The starting design is a 65-residue minibinder that lays two helices against a histidine kinase from Pirellulaceae, possibly a single domain of that protein. All structures here are computed, and every verdict on binding is a prediction drawn from a modelled interface, not a measurement.

Target: MSSDDESADGPDDGSVVVFLSGDLMFASRVRAAAESAGLEFQLAASLPDRGGIEFVIVDLSTRSGAVDGLMDRCHQVCPGARVVAYGPHVQVARLDQAKQAGIPLVMTRGQFDRALGTLFDR

Starting design: SPKRRRYLAQLIEVARGLAEDLAEMRRELEEAVRAGDRERAVDVALEYISTYRNYRRVIEEIRAQ

Folding the sequences together gives this model.
């Protein structure tokens, strides 16, 4: 029997980076950058219903990262959060779709990788 | 531990999403083949293999919890 049964989806007051991705290898690098900046890290397939979301990062290279309706949900759940999408530079259609969805900052994967060192600075 | 349970739930959610993506790619591949669109078929097939590798890694991580 587990000694811990906290299963509630209630609000969390901690500041968090939400990473919408199915790429666990790259997730470890994003997690390290977030933790270095004093932020919690949450891997997810869709935007969680919680408080404290300061960044939402979408990995366009995995199909589990969904931009459809994302900005509307962010405005409702985390209106002050910085929303970033990244994807392979050769996948122009995915990058364009993220821009058309209203995501404020859309980068290539290389640009994002270079930005990680300072992305979460406040 | 609560952190492990939360992480496991996150992994399962991600795995489900990847499985849905793989199913859609199978349909896209069938469409590309039927249309004779060889370039599209190759692109979808390569994306499928990459997505499948990510899916397998998530499954392995779930099993390691």
């Amino acid at each position: 029997m587990s000694s811990d049964d906290e299963s509630a989806d209630g609000p969390d007051d901690g500041s968090v980076v939400v990473f919408l991705s199915g790429d666990l290898m790259f997730a470890s690098r994003v997690r390290a950058a977030a933790e270095s900046a004093g932020l919690e890290f949450q891997l997810a397939a869709s935007l969680p219903d919680r408080g404290g979301i300061e960044f939402v990062i979408v990995d366009l290279s995995t199909r589990s990262g969904a931009v459809d309706g994302l900005m509307d949900r962010c405005h409702q759940v985390c209106p002050g959060a910085r929303v970033v999408a990244y994807g392979p530079h050769v996948q122009v259609a995915r990058l364009d779709q993220a821009k058309q969805a209203g995501i404020p900052l859309v980068m290539t994967r290389g640009q994002f990788d270079r930005a990680l060192g300072t992305l979460f600075d406040r | 531990s609560p952190k492990r349970r939360r992480y496991l739930a996150q992994l399962i959610e991600v795995a489900r999403g990847l499985a849905e993506d793989l199913a859609e790619m199978r349909r896209e591949l069938e469409e590309a083949v039927r249309a004779g669109d060889r370039e599209r078929a190759v692109d979808v097939a390569l994306e499928y293999i990459s997505t499948y590798r990510n899916y397998r890694r998530v499954i392995e991580e779930i099993r390691a919890q």

On the binder's first helix, Gln10 and Val14 cover the target strand from Gln42 to Ala44, and Glu13 hydrogen-bonds to the backbone of target Ala45. Leu11 meets target Leu24, and Leu18 meets target Gly22. On the second helix, Val58 and Glu61 also touch target Leu24, Arg57 rests on target Met25, and Glu47 forms a salt bridge with target Arg94.

Each round alters the template, meaning the best design so far. Residues belong to the binder unless marked as the target's.

What does p.Pro2Val + p.Glu28Trp do on the first helix?

Prediction: Predicted affinity falls. Pro2 only grazes target Glu6, and Glu28 has no steady partner. The variant cannot be placed reliably, so contacts do not explain the loss.

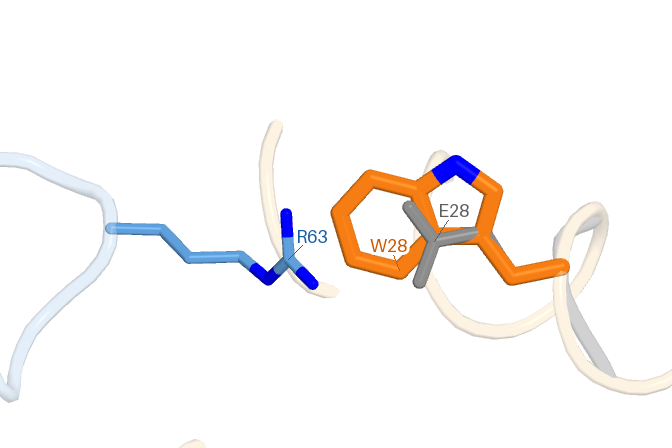
The p.Glu28Trp change is laid onto the earlier pose with target Arg63, with old side chains gray, new ones orange and target residues blue in all close-ups. Dashes in these pictures mark polar contacts in a single prediction; a bond that most other predictions lack is treated as absent in the text.

How does p.Val14Tyr + p.Glu47Tyr, one change on each helix, fare?

Prediction: It comes out far behind in the prediction, with no dependable pose. A large ring may not fit where Val14 meets target Leu43 and Ala44, and tyrosine lacks the charge that pairs Glu47 with target Arg94. Either change could be responsible.

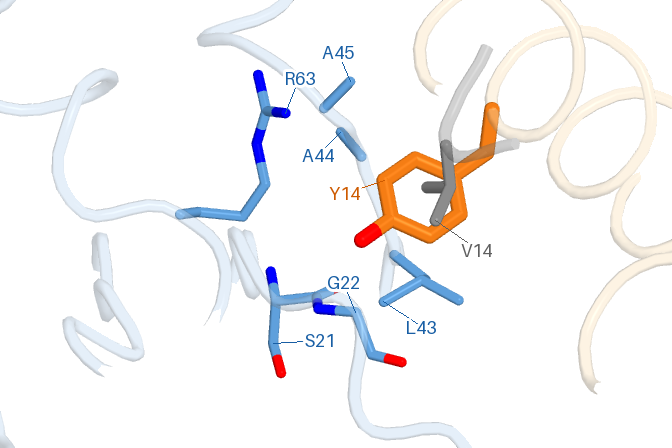
The p.Val14Tyr change appears with target Gly22, Leu43, Ala44 and Ala45.

What follows from p.Gln10Phe + p.Asn54Asp?

Prediction: Predicted affinity falls steeply, and the pose is uncertain. Gln10 offers a polar side chain to target Gln42 and Leu43, while Asn54 skims target Gly22, Asp23 and Thr62. An acid near that aspartate could be repelled, but its effect cannot be separated from the phenylalanine's.

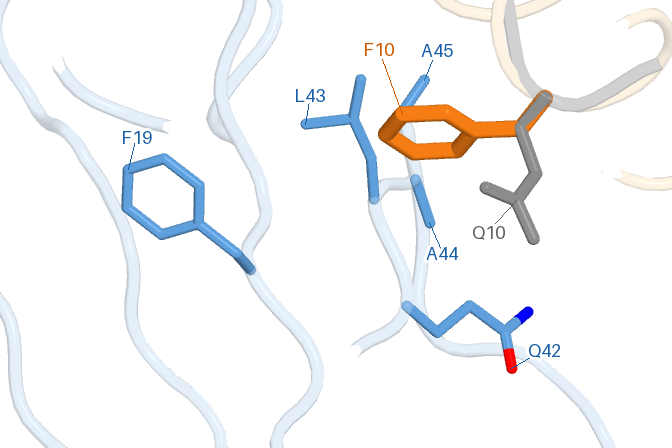
The p.Gln10Phe change is laid onto the earlier pose with target Gln42, Leu43 and Ala44.

How does p.Leu11Ile, an exchange of isomers, compare?

Prediction: It is predicted to impair binding. Leu11 rests against target Leu24, whereas the variant has no trustworthy placement. Isoleucine branches closer to the backbone, which may suit the helix or this contact less well.

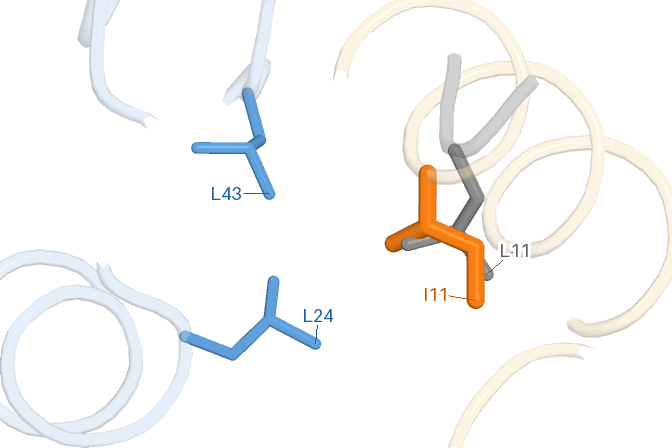
The p.Leu11Ile change appears with target Leu24 and Leu43.

What happens with p.Arg6His + p.Leu11Tyr?

Prediction: The pair comes out far behind in the prediction and yields no reliable pose. Arg6 has no steady contact to lose, so suspicion falls on replacing the leucine beside target Leu24, though this round does not isolate it.

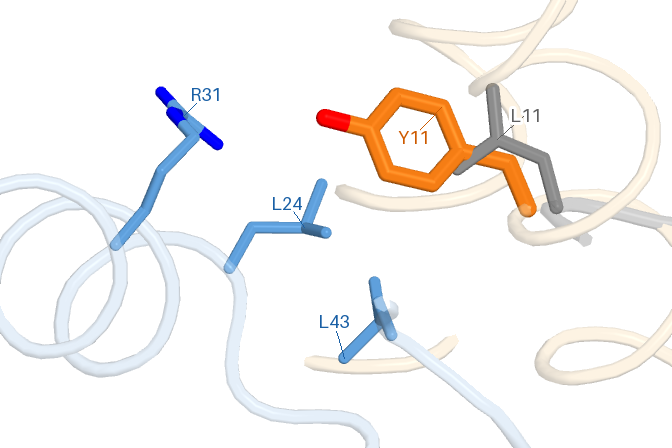
The p.Leu11Tyr change appears with target Leu24, Arg31 and Leu43.

What does p.Glu61Leu do near the end of the second helix?

Prediction: Predicted affinity falls. Glu61 lies against target Leu24, seemingly a natural partner for leucine, yet the variant cannot be positioned with confidence. The contacts leave the cause open.

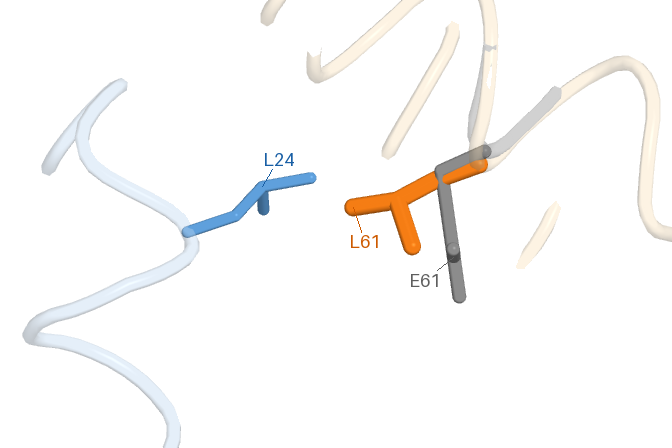
The p.Glu61Leu change is laid onto the earlier pose with target Leu24.

How does p.Asn54Lys fare on the second helix?

Prediction: Predicted affinity rises sharply, and Lys54 enters the template. Where asparagine only skims the surface, lysine lies along target Asp23 and Thr62 and hydrogen-bonds to target Ser61. Its length probably brings a polar tip within reach of these loops. Elsewhere, Glu24 gains a salt bridge with target Arg63.

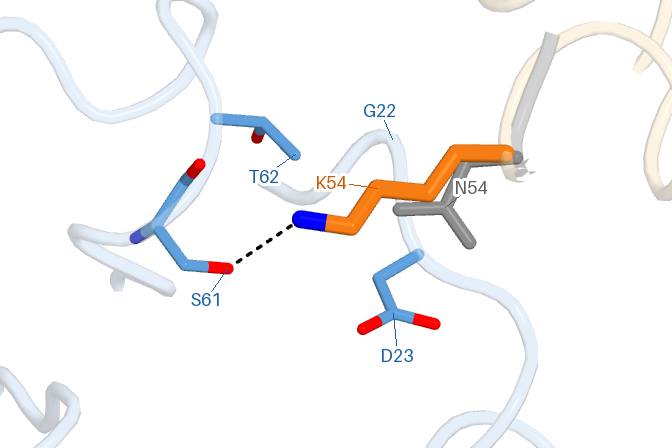
The p.Asn54Lys change appears with target Gly22, Asp23, Ser61 and Thr62.

What comes of p.Asp21Asn on the first helix?

Prediction: It comes out behind in the prediction. Both side chains touch target Arg63, but the neutral amide presumably attracts it less. Glu13 also loses its hold on target Ala44 and the Ala45 backbone, and Lys54 its bond to target Ser61.

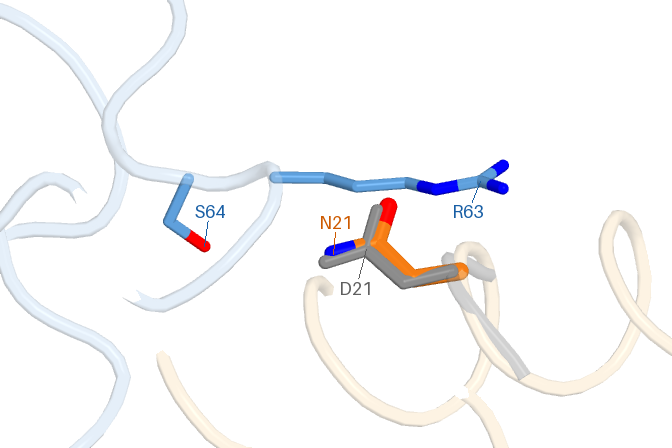
The p.Asp21Asn change appears with target Arg63 and Ser64.

Where does p.Glu24Asp + p.Glu47Val leave the design?

Prediction: Predicted affinity falls a long way. Asp24 loses the salt bridge to target Arg63. Glu47 bridges target Arg63 and Arg94 in this template, whereas valine merely brushes target Val90 and Gln91. A new bridge from Lys54 to target Asp23 apparently cannot compensate.

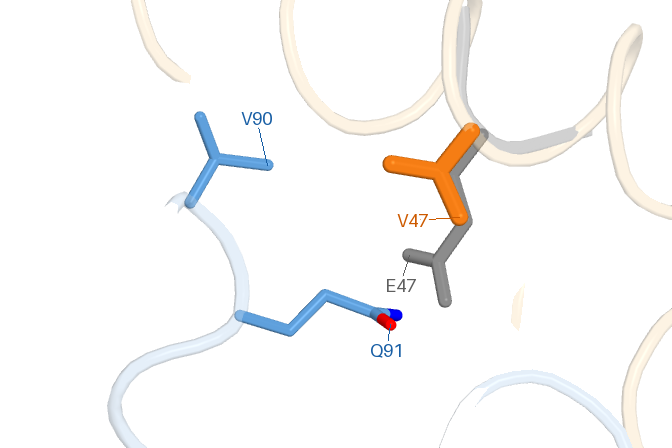
The p.Glu47Val change appears with target Val90 and Gln91, the old binder laid onto the new pose.

What does p.Lys54Leu + p.Arg57Ile do?

Prediction: The pair is predicted to impair binding greatly. Leu54 still touches target Asp23 but gives up target Thr62 and Ser61, while position 57 moves from target Met25 to target Leu24. Losing the polar tip at 54 is a plausible cause, though neither change is tested alone.

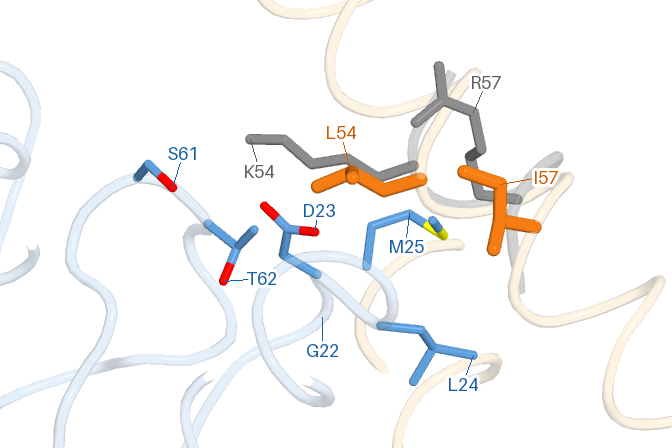
The p.Lys54Leu + p.Arg57Ile changes appear with target Asp23, Leu24, Met25, Ser61 and Thr62.

How does p.Glu24Ala + p.Glu47Arg compare?

Prediction: It lands far behind in the prediction. Both glutamates' salt bridges vanish, and Arg47 puts a positive charge close to target Arg94, where repulsion is likely. Gln10 also loses its contacts with the target strand.

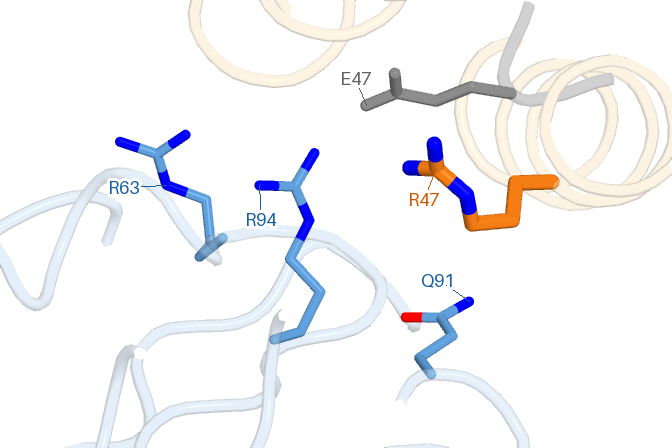
The p.Glu47Arg change appears with target Arg63, Gln91 and Arg94.

What happens with p.Lys54Arg?

Prediction: Predicted affinity is about level, so the template keeps lysine. Arginine retains the bond to target Ser61, adds one to target Thr62, and bridges target Asp23 and Asp59. It also approaches target Arg109, whose like charge may cancel those gains.

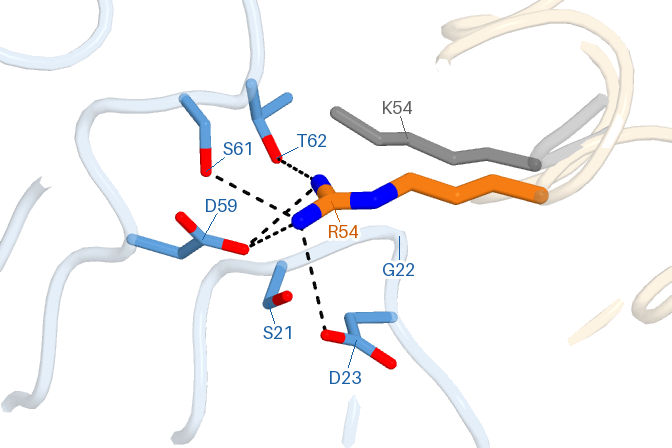
The p.Lys54Arg change appears with target Asp23, Asp59, Ser61 and Thr62.

What follows from p.Gln10Arg on the first helix?

Prediction: Predicted affinity falls sharply. Arginine keeps glutamine's bond to the backbone of target Leu43, but its packing moves from that residue to target Ala44. The binder shifts and Glu13 loses target Ala44 and Ala45, suggesting that this strand accommodates a larger residue poorly.

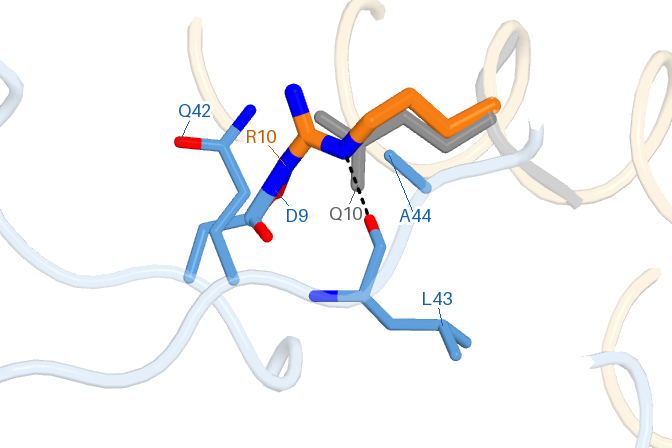
The p.Gln10Arg change appears with target Gln42, Leu43 and Ala44, the old binder laid onto the new pose.

How does p.Glu47Asn fare?

Prediction: It is predicted to impair binding severely. Bridges to target Arg63 and Arg94 give way to glancing contact with target Gln91 and Arg94. The pose moves, and although Asp21 gains a bridge to target Arg63, Glu24, Met25 and Glu28 all lose that partner. Glu47 seems to anchor this region.

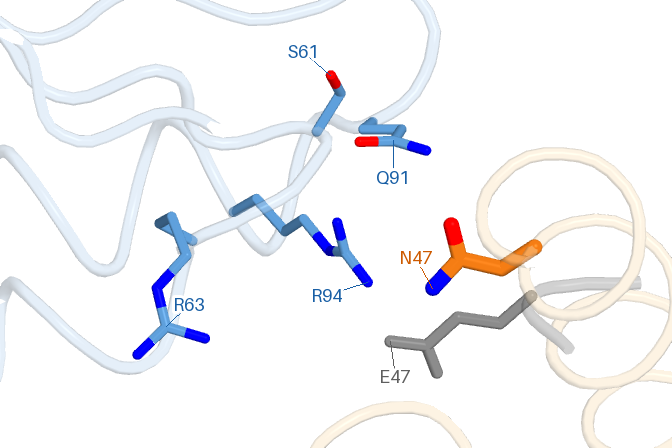
The p.Glu47Asn change appears with target Arg63, Gln91 and Arg94.

What does p.Tyr7Arg do early in the first helix?

Prediction: The variant comes out far behind in the prediction. Tyrosine grazes target Arg31, and arginine just grazes target Leu43. That small difference explains little, but Gln10 also lets go of target Gln42 and Leu43, so the cost may be indirect.

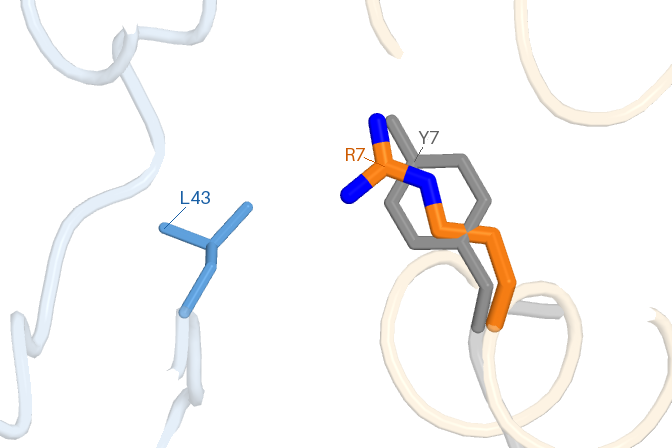
The p.Tyr7Arg change appears with target Leu43, the old binder laid onto the new pose.

What comes of p.Glu24Asp by itself?

Prediction: Predicted affinity falls steeply. The charge is unchanged, but the bridge to target Arg63 disappears, probably because aspartate is one carbon shorter. Gln10 and Glu13 also lose their hydrogen bonds to the target backbone.

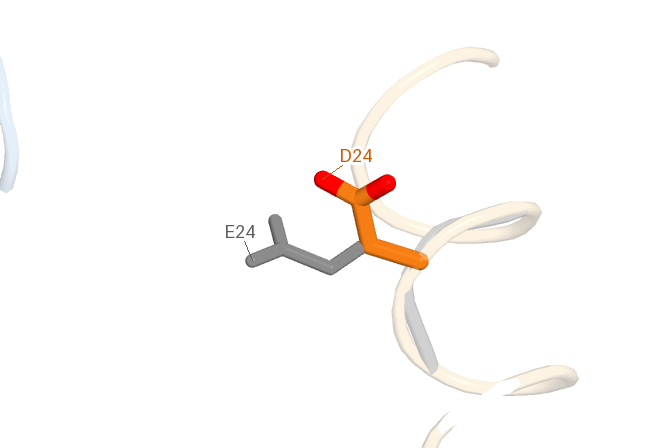
The p.Glu24Asp change is shown with the old binder laid onto the new pose and no target residue near enough to draw.

Where does p.Lys54Gln + p.Val58Met leave the design?

Prediction: It roughly ties in the prediction, and the template stands. Gln54 touches target Gly22 and Asp23 without lysine's bond to target Ser61. Met58 keeps target Leu24 and adds target Gly22 and Leu43. Either glutamine serves adequately or the extra packing offsets a loss.

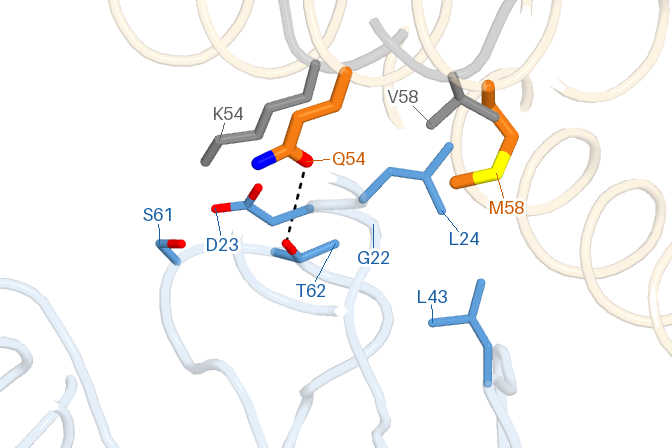
The p.Lys54Gln + p.Val58Met changes appear with target Gly22, Asp23, Leu24, Leu43 and Ser61.

What happens with p.Tyr7Trp + p.Gly17Met?

Prediction: The pair is predicted to improve binding, and both changes join the template. Trp7 settles on target Leu43, whereas tyrosine only grazed target Arg31. Met17 reaches target Ala45, Thr62 and Ser64 from a position that had no steady contact. Both plausibly bury more surface, so neither gets sole credit.

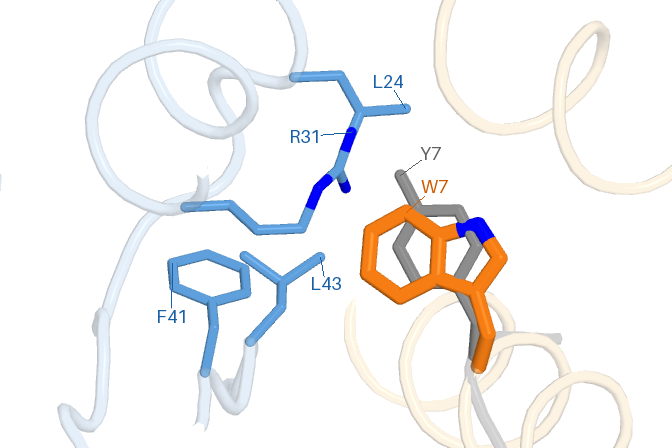
The p.Tyr7Trp change appears with target Leu24, Arg31, Phe41 and Leu43.

How does p.Trp7Glu + p.Met17Asp compare?

Prediction: Predicted affinity falls sharply. Glu7 loses target Leu43, and Asp17 trades methionine's packing for a salt bridge with target Arg63. The binder shifts and Gln10 leaves the target strand. The new charge pairing apparently cannot replace the lost contacts.

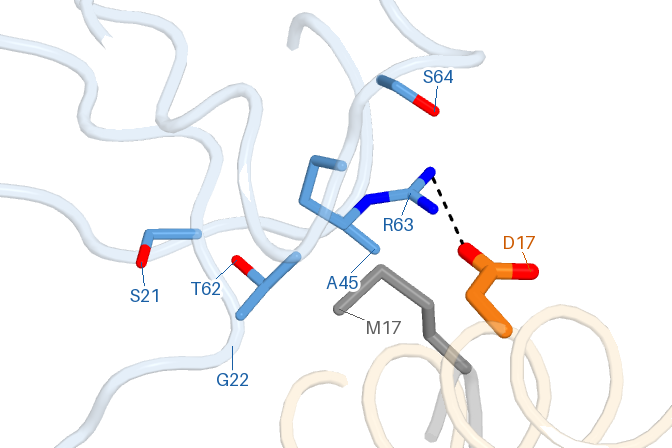
The p.Met17Asp change appears with target Ala45, Thr62, Arg63 and Ser64.

The best design overall carries p.Tyr7Trp + p.Gly17Met + p.Asn54Lys. It comes out far ahead of the start in the prediction, with a confidently modelled interface.

Final design: SPKRRRWLAQLIEVARMLAEDLAEMRRELEEAVRAGDRERAVDVALEYISTYRKYRRVIEEIRAQ

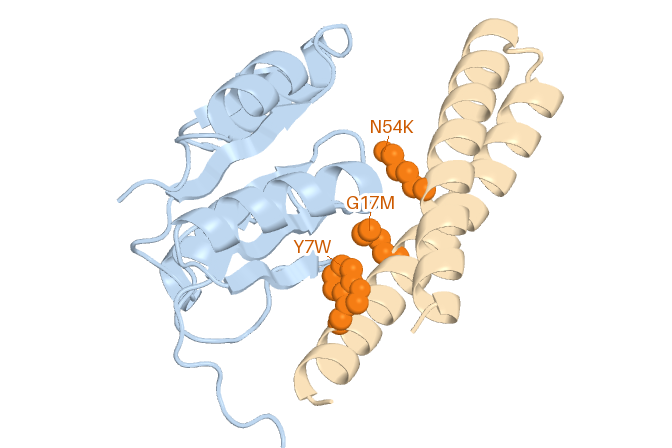
The final complex shows the target in pale blue and the binder in pale orange, with side chains that differ from the start as orange spheres.

Against this target, the predictions favor nonpolar packing around target Leu24 and Leu43, supplied by Trp7, Leu11, Val14 and Val58, with Met17 reaching the nearby loops. Trp7 and Met17 are supported only as a pair. Alongside them, Gln10 and Glu13 provide hydrogen bonds to the target backbone. Position 54 does best with a long polar side chain near target Asp23 and Ser61, where lysine and arginine perform alike.

The predictions also favor acids facing target Arg63 and Arg94: glutamate at 47, aspartate at 21 and glutamate at 24, although the final model shows a bridge from Glu28 rather than Glu24. They disfavor shortening or neutralizing these acids as tried here, enlarging Gln10, putting a charge at 7, or exchanging Leu11 for isoleucine or Glu61 for leucine. A new salt bridge is no guarantee of higher predicted affinity, especially when contacts along the target strand are lost with it.